# Shaping a minibinder against a thioesterase domain protein

The target was a thioesterase domain-containing protein from the Bacteroidota/Chlorobiota group, possibly one domain of a longer chain. Its site combined a helix and loop near the N-terminus with a short strand at the C-terminus.

Target sequence: MEKKRLQLLQSFIGKPFSGSPSPFAKWLNGTVISIDENSVEFQFEVRKEMTNPAGTLHGGVICGMFDDCIGVNFMILGTENFFPTINLNVEFFSSVKEGDTVIVKTNVVKRGKSVINVKADMFSSKRIIASATSNLVISEMKIIM

Starting 75-residue minibinder: SKKEYLLIWVIAEVIDQQGKKHQYLVFTPPYDAATATDQTFRDAIEEAKRRIREYRGDEPKRIEIQGIGYFQYEN

Folding the sequences together gives this model.
């Protein structure tokens, strides 16, 4: 079962994909760059509608990009249940502008039965833009593939 | 040339024979995007229901579709 999920996710490498089947995640329009047992890399293009009045990527969109990428980790781990995000702690270090590309890389820190802890970093041209930590908690929603 | 597919996802609520509610997120097998019609989405719903029954191993009292969507991709 876990191998089937990993193979499915890896089939999207280089293609649009989201960490959830939500309109917001589709709007972010991330592209999967890599997937392995404990980590995912997504690429996002900074679009004009994602920027604040100063022309830089909106902090709220940065949070959304982190949330989308982090949310996919329960699928990589092959969990039977959907694990919604219950918190997200983000630190902003630098800005990016319309037309820039950002890379988000997640790493599973702790895999528990009821809680998964994930760390993530956002980069643009190898410069760190932001970092995040998050907990995902088991829900009653079952995933069927 | 590359072919395009739909990855259809279905959210359903199941009411079991005791009246307890369960939620499922079902990813169906991919469908050919070039030949997709309204019937494709109806077929995906029925496949999702079939997969729910197979997963549960029983016949629920009711399966209610709460949402449907898709991603289109090239392979």

All structures here were computed, so every effect on binding is a prediction rather than a measurement.

At the start, binder strand 2 formed backbone hydrogen bonds with target Lys142 and Ile144, with the binder's helix alongside. Strands 1 and 3 faced the target's N-terminal helix and loop. Below, residues belong to the binder unless identified as the target's.

## The strands and the neighboring helix

The first design changed Leu7 to Glu, Tyr24 to Leu, Tyr70 to Phe and Tyr73 to Phe. Leu7 and Tyr73 had rested on target Phe12 and Tyr24 on target Lys142 and Ile144, while Tyr70 grazed target Lys26. The set was predicted to be strongly deleterious. No reliable complex emerged, perhaps partly because charged glutamate suited the target's aromatic ring poorly.

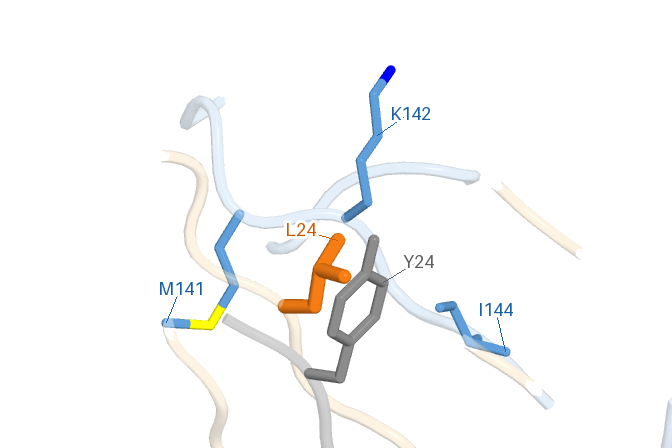
Tyr24 to Leu (old side chain gray, new orange) beside target Met141, Lys142 and Ile144 (blue). Dashes in these pictures mark polar contacts in a single prediction; the text goes by what most predictions agree on, which may be fewer bonds.

Next came Tyr24 to Glu, Arg51 to Val, Ile52 to Phe and Phe71 to Met. Tyr24 had covered target Ile144, which Arg51 and Ile52 only brushed, and Phe71 had met target Ser18. These changes were predicted to be damaging. The binder's placement became uncertain, leaving no contacts to explain why.

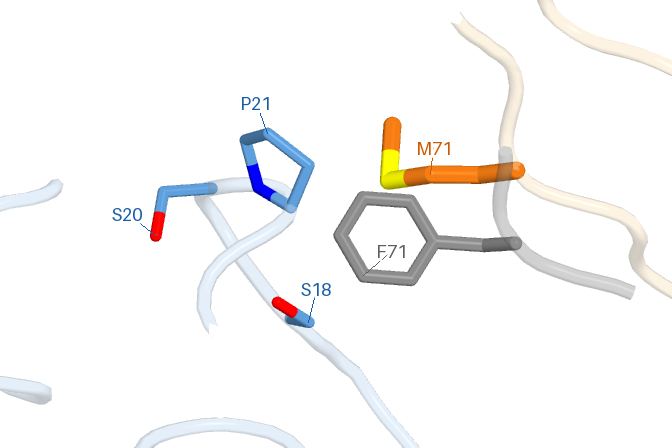
Phe71 to Met, with target Ser18, Ser20 and Pro21.

Arg51 to Met, alone, replaced a helix residue that had skimmed target Ile144 and Met145. It was predicted to be beneficial and became the running best. Methionine settled against both residues, although Leu7 lost target Phe12. A flexible, uncharged chain probably matched this greasy patch better.

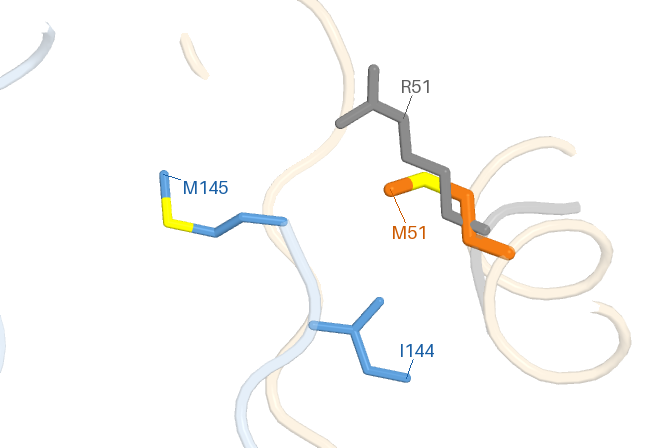
Arg51 to Met, with target Ile144 and Met145.

## Around the target's N-terminal helix

Tyr73 to Ile removed a ring that now lay against target Leu8 and Phe12. The change was predicted to be deleterious. Isoleucine retained only target Phe12, plausibly because of its shorter reach.

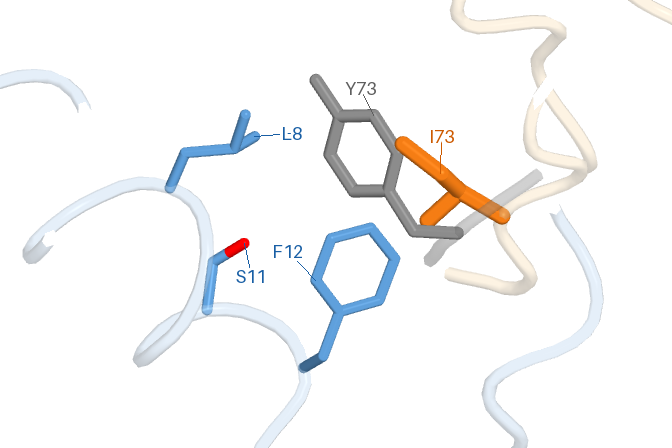
Tyr73 to Ile, with target Leu8, Ser11 and Phe12.

Another design joined Tyr73 to Ile with Tyr5 to Lys, Glu59 to Pro and Gly67 to Arg, the latter three at positions lacking persistent target contact. Predicted to be strongly advantageous, it became the running best.

Arg67 hydrogen-bonded to the backbone of target Pro21 and leaned on target Pro23, while Ile73 met target Ser11 and Phe12. Glu4 gained a salt bridge to target Lys15, Trp9 bonded to the backbone of target Gly19, and Leu7 regained target Phe12. Leu25 and Met51 lost target Met141 and Met145, respectively. Arginine's reach may have helped, but no change was isolated as the cause. A substitution unfavorable alone could evidently belong to a favorable combination.

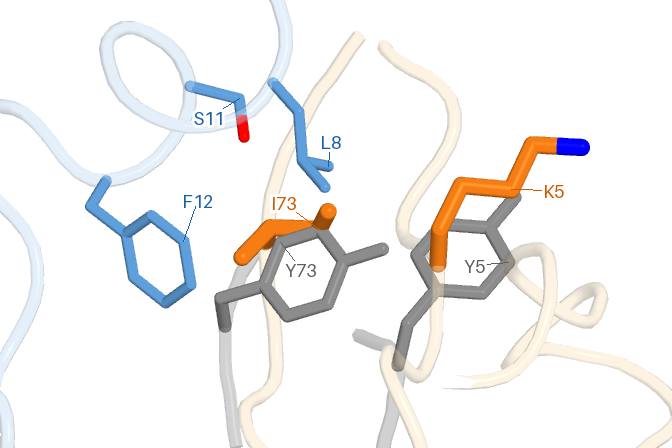
Tyr73 to Ile and Tyr5 to Lys, with target Leu8, Ser11 and Phe12.

## The target's loop and C-terminal strand

Leu25 to Ile altered a residue that touched target Pro21 while its backbone paired with the target strand. This was predicted to be severely damaging. The pairing survived, but the side chain met target Met141 and Ile143 instead, and Ile11 lost target Met141. Branching nearer the backbone probably kept it from reaching the proline.

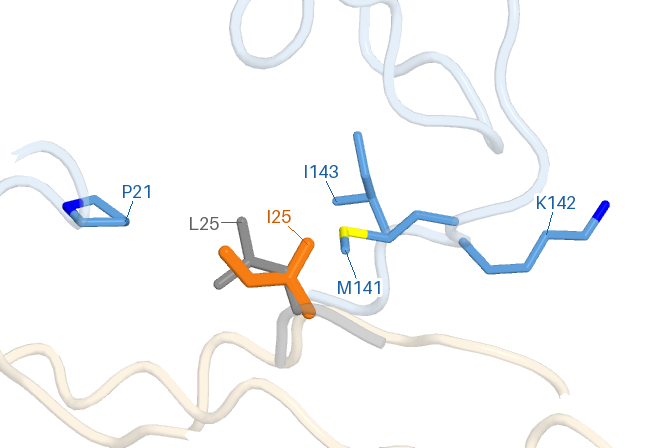
Leu25 to Ile, with target Pro21, Met141, Lys142 and Ile143.

Ile52 to Met, Arg67 to Val, Phe71 to Lys and Glu74 to Lys came together. Ile52 had grazed target Ile144, and Arg67 had held the loop's prolines. Phe71 had nestled among target Phe12, Phe17, Gly19, Ser20 and Pro21, and Glu74 had formed a salt bridge with target Lys15. The predicted effect was strongly deleterious. No dependable binding arrangement remained; lysines in an aromatic pocket and beside a positive charge were plausible liabilities.

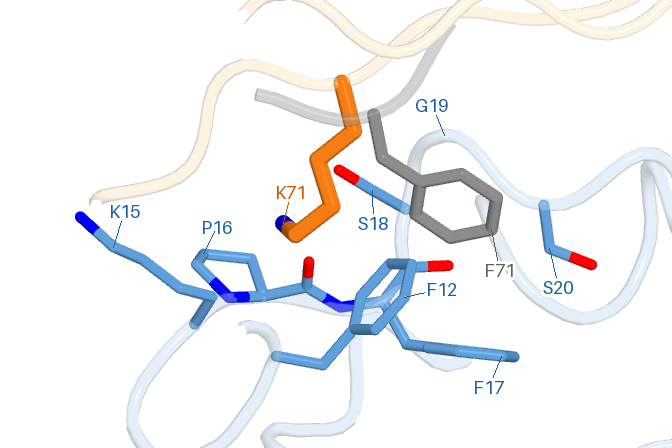
Phe71 to Lys, overlaid on the earlier design's pose, with target Phe12, Phe17 and Gly19.

The following design carried Trp9 to Arg, Ile11 to Phe, Phe27 to Leu and Arg67 to Gln. Trp9 and Arg67 had bonded to the target loop, Ile11 had touched target Met141, and Phe27 had contacted target Met75, Ile143 and Met145. It was predicted to be highly damaging. The binder could not be placed reliably, possibly because both halves of the interface were disturbed.

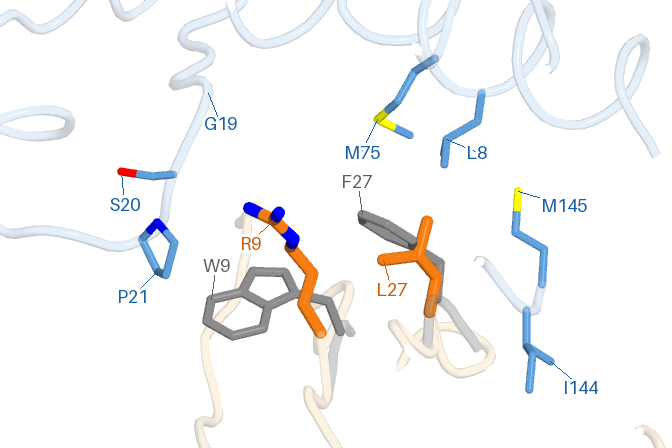
Phe27 to Leu and Trp9 to Arg, with target Gly19, Pro21, Met75 and Met145.

Phe71 to Ser removed the ring lying between target Phe12 and the loop. This single change was predicted to be very deleterious. Serine merely brushed target Ser18, Glu4 lost its salt bridge, and Leu25 left target Pro21. The ring had apparently helped position distant contacts too.

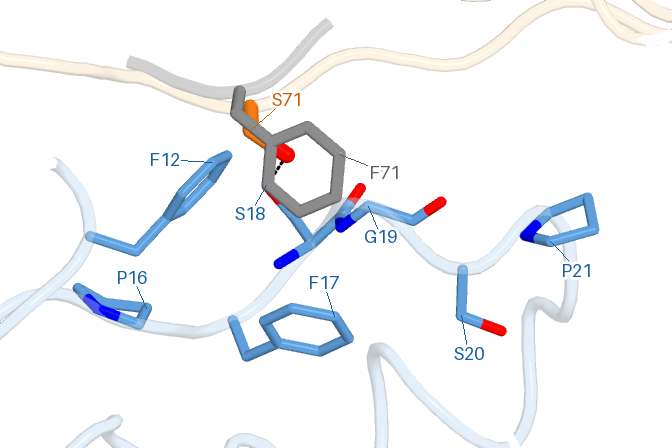
Phe71 to Ser, with target Phe12 and loop residues Pro16 through Pro21.

Glu4 to Gly, Leu25 to Phe, Phe27 to Lys and Glu74 to Arg followed. Both glutamates had paired with target Lys15, while Leu25 and Phe27 had covered nonpolar target surface. Together they were predicted to be severely damaging. No trustworthy complex resulted, though lost charge pairing and disrupted packing were reasonable suspects.

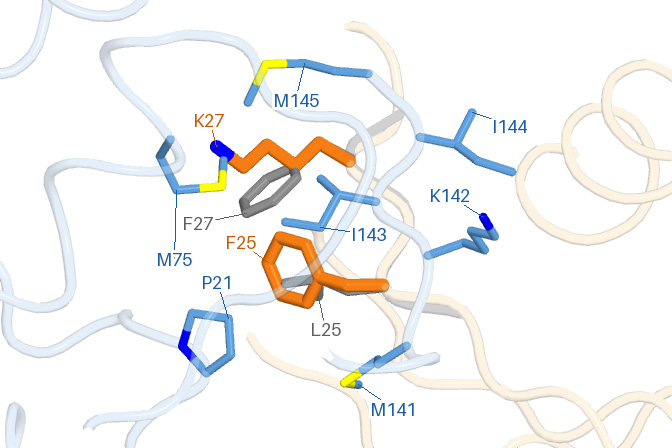
Leu25 to Phe and Phe27 to Lys, overlaid on the earlier design's pose, with target Pro21, Met75, Ile143 and Met145.

Phe27 to Met was combined with Tyr70 to Thr, Gln72 to Thr and Glu74 to Ile. Phe27 had reached target Ile143 and Glu74 target Lys15; the other two made only glancing contacts. The combination was predicted to be strongly deleterious. Thr70 bonded to target Lys26 and Ile74 met target Pro16, but Met27 missed target Ile143 and both salt bridges vanished. The losses presumably outweighed the gains.

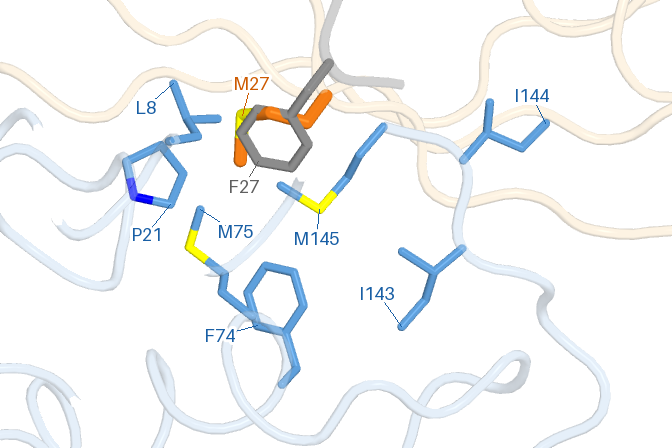
Phe27 to Met, with target Met75, Ile143 and Met145.

Phe71 to Ile exchanged the ring in the target's loop pocket for a branched chain. The prediction was that it would be highly damaging. Isoleucine only skimmed target Phe12 and Ser18, and Trp9 lost its hydrogen bond, suggesting that hydrophobicity could not replace the ring's size and shape.

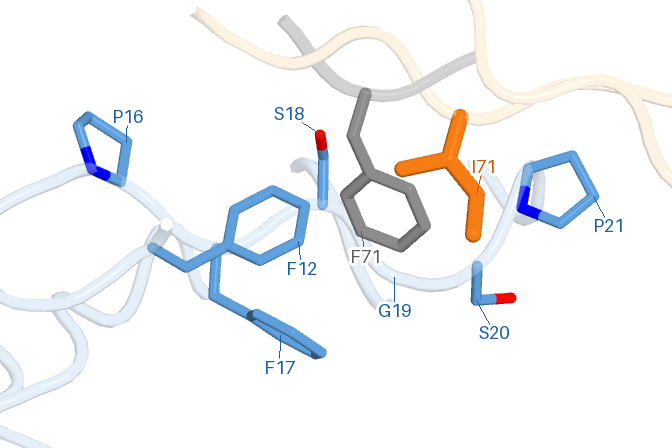
Phe71 to Ile, with target Phe12, Phe17, Ser18 and Pro21.

Phe27 to Tyr added a hydroxyl to the ring touching target Met75, Ile143 and Met145. It was predicted to be strongly deleterious. Those contacts persisted and so did not explain the result, although Glu4, Trp9 and Ile11 lost contacts elsewhere. Burying a polar group may have been costly.

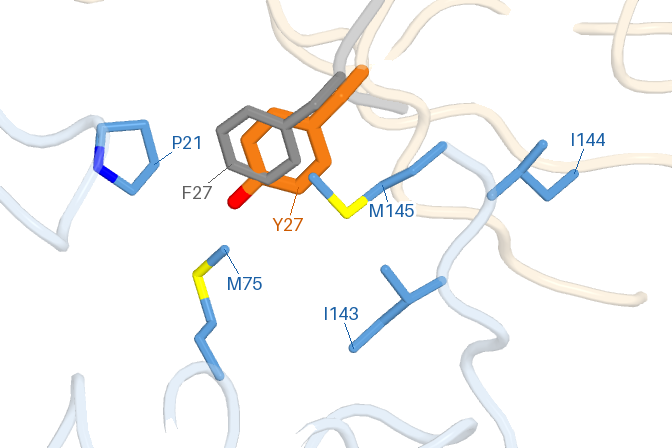
Phe27 to Tyr, with target Met75, Ile143 and Met145.

## The binder's helix and third strand

One design made the changes Gln23 to Asp, Tyr55 to Met, Phe71 to Tyr and Ile73 to Ala. Gln23 had touched target Met141, and Tyr55 had bonded to target Glu80 while covering target Lys142 and Ile144. Phe71 and Ile73 had shared target Phe12. The set was predicted to be severely damaging. Tyr71 stayed on the loop and Ala73 met target Lys15, but neither held target Phe12, a likely contributor.

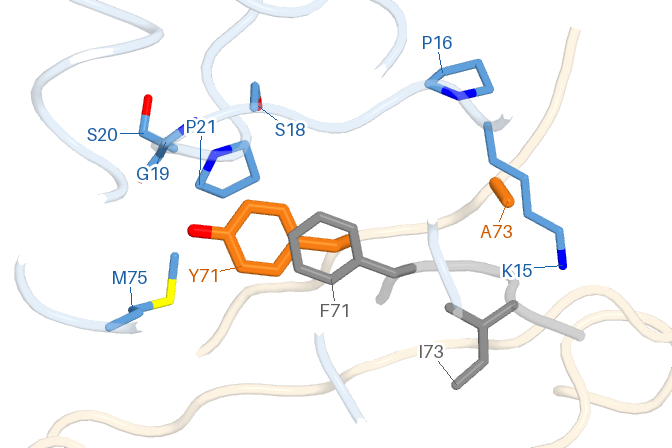
Phe71 to Tyr and Ile73 to Ala, with target Lys15, Ser18, Ser20 and Pro21.

Met51 to Arg, Tyr55 to Gln, Arg67 to Asp and Ile73 to Tyr came next. The first two positions had touched target Ile144, Arg67 the loop's prolines, and Ile73 target Ser11 and Phe12. This design was predicted to be highly deleterious. Asp67 made no lasting contact, and the Glu4 salt bridge and Trp9 hydrogen bond disappeared, suggesting a loosened hold on the loop.

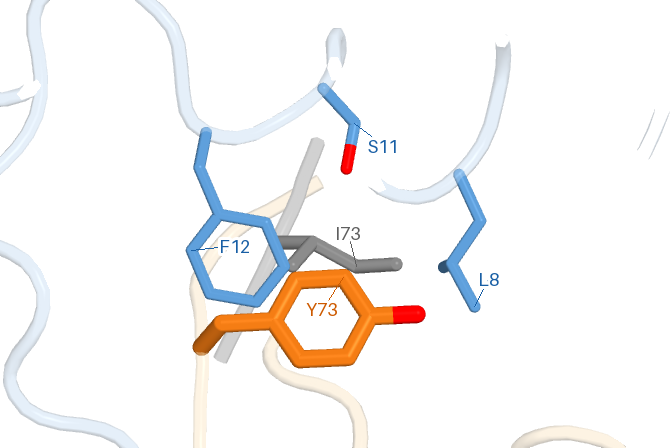
Ile73 to Tyr, with target Leu8, Ser11 and Phe12.

Pro29 to Gly, Tyr55 to His, Gln66 to Lys and Gln72 to Arg were tried together. Tyr55 had contacted target Glu80, Lys142 and Ile144, Gln72 had grazed target Lys15, and the others had no regular partner. The changes were predicted to be beneficial and entered the running best. His55 kept only target Ile144, while Glu74 gained a backbone hydrogen bond with target Ser11. That bond may have helped; contacts at the changed positions did not explain the gain.

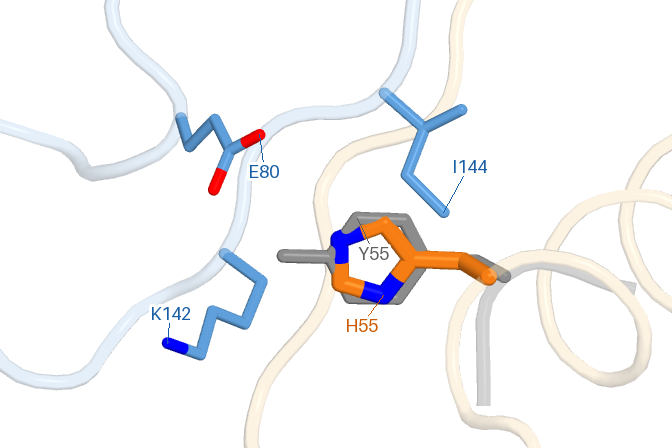
Tyr55 to His, with target Glu80, Lys142 and Ile144.

Gln23 to Met and Tyr24 to Thr altered residues lying along the target strand, alongside Phe71 to Gln in the loop pocket and Arg72 to Asp near target Lys15. The design was predicted to be strongly damaging. Met23 and Thr24 kept their predecessors' partners. Gln71 touched target Phe12 and Phe17 and bonded to the backbone of target Pro16 and Gly19, yet these bonds may have been poor compensation for the ring.

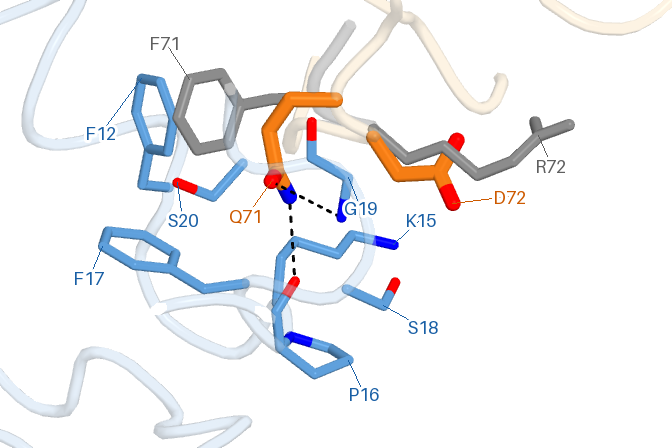
Phe71 to Gln and Arg72 to Asp, with target Phe12, Lys15, Pro16, Phe17 and Gly19.

## The interface as a whole

The best design overall carried Tyr5 to Lys, Pro29 to Gly, Arg51 to Met, Tyr55 to His, Glu59 to Pro, Gln66 to Lys, Gly67 to Arg, Gln72 to Arg and Tyr73 to Ile. Together these were predicted to be strongly advantageous relative to the start.

Final sequence: SKKEKLLIWVIAEVIDQQGKKHQYLVFTGPYDAATATDQTFRDAIEEAKRMIREHRGDPPKRIEIKRIGYFRIEN

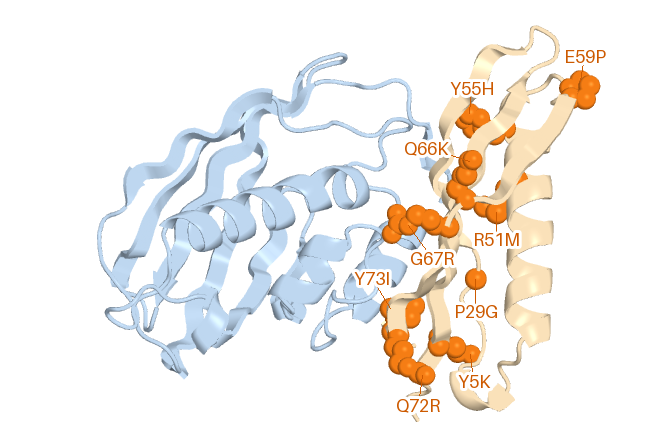
The final complex, with the target pale blue, the binder pale orange and side chains differing from the start as orange spheres.

The predictions favored a binder strand paired with target Lys142 and Ile144, bearing leucine at 25 to reach target Pro21 and phenylalanine at 27 against target Ile143 and Met145. They also favored nonpolar methionine at 51 and phenylalanine at 71, filling the pocket between target Phe12 and the loop. Less directly, they supported Trp9 and Arg67 as hydrogen-bond donors to that loop, nonpolar Leu7 and Ile73 on target Phe12, and acidic Glu4 and Glu74 beside target Lys15.

They disfavored smaller replacements for Phe71 and, on evidence from combined changes only, charges on the nonpolar patches. Even the conservative-looking Leu25 to Ile and Phe27 to Tyr were changes the predictions advised against.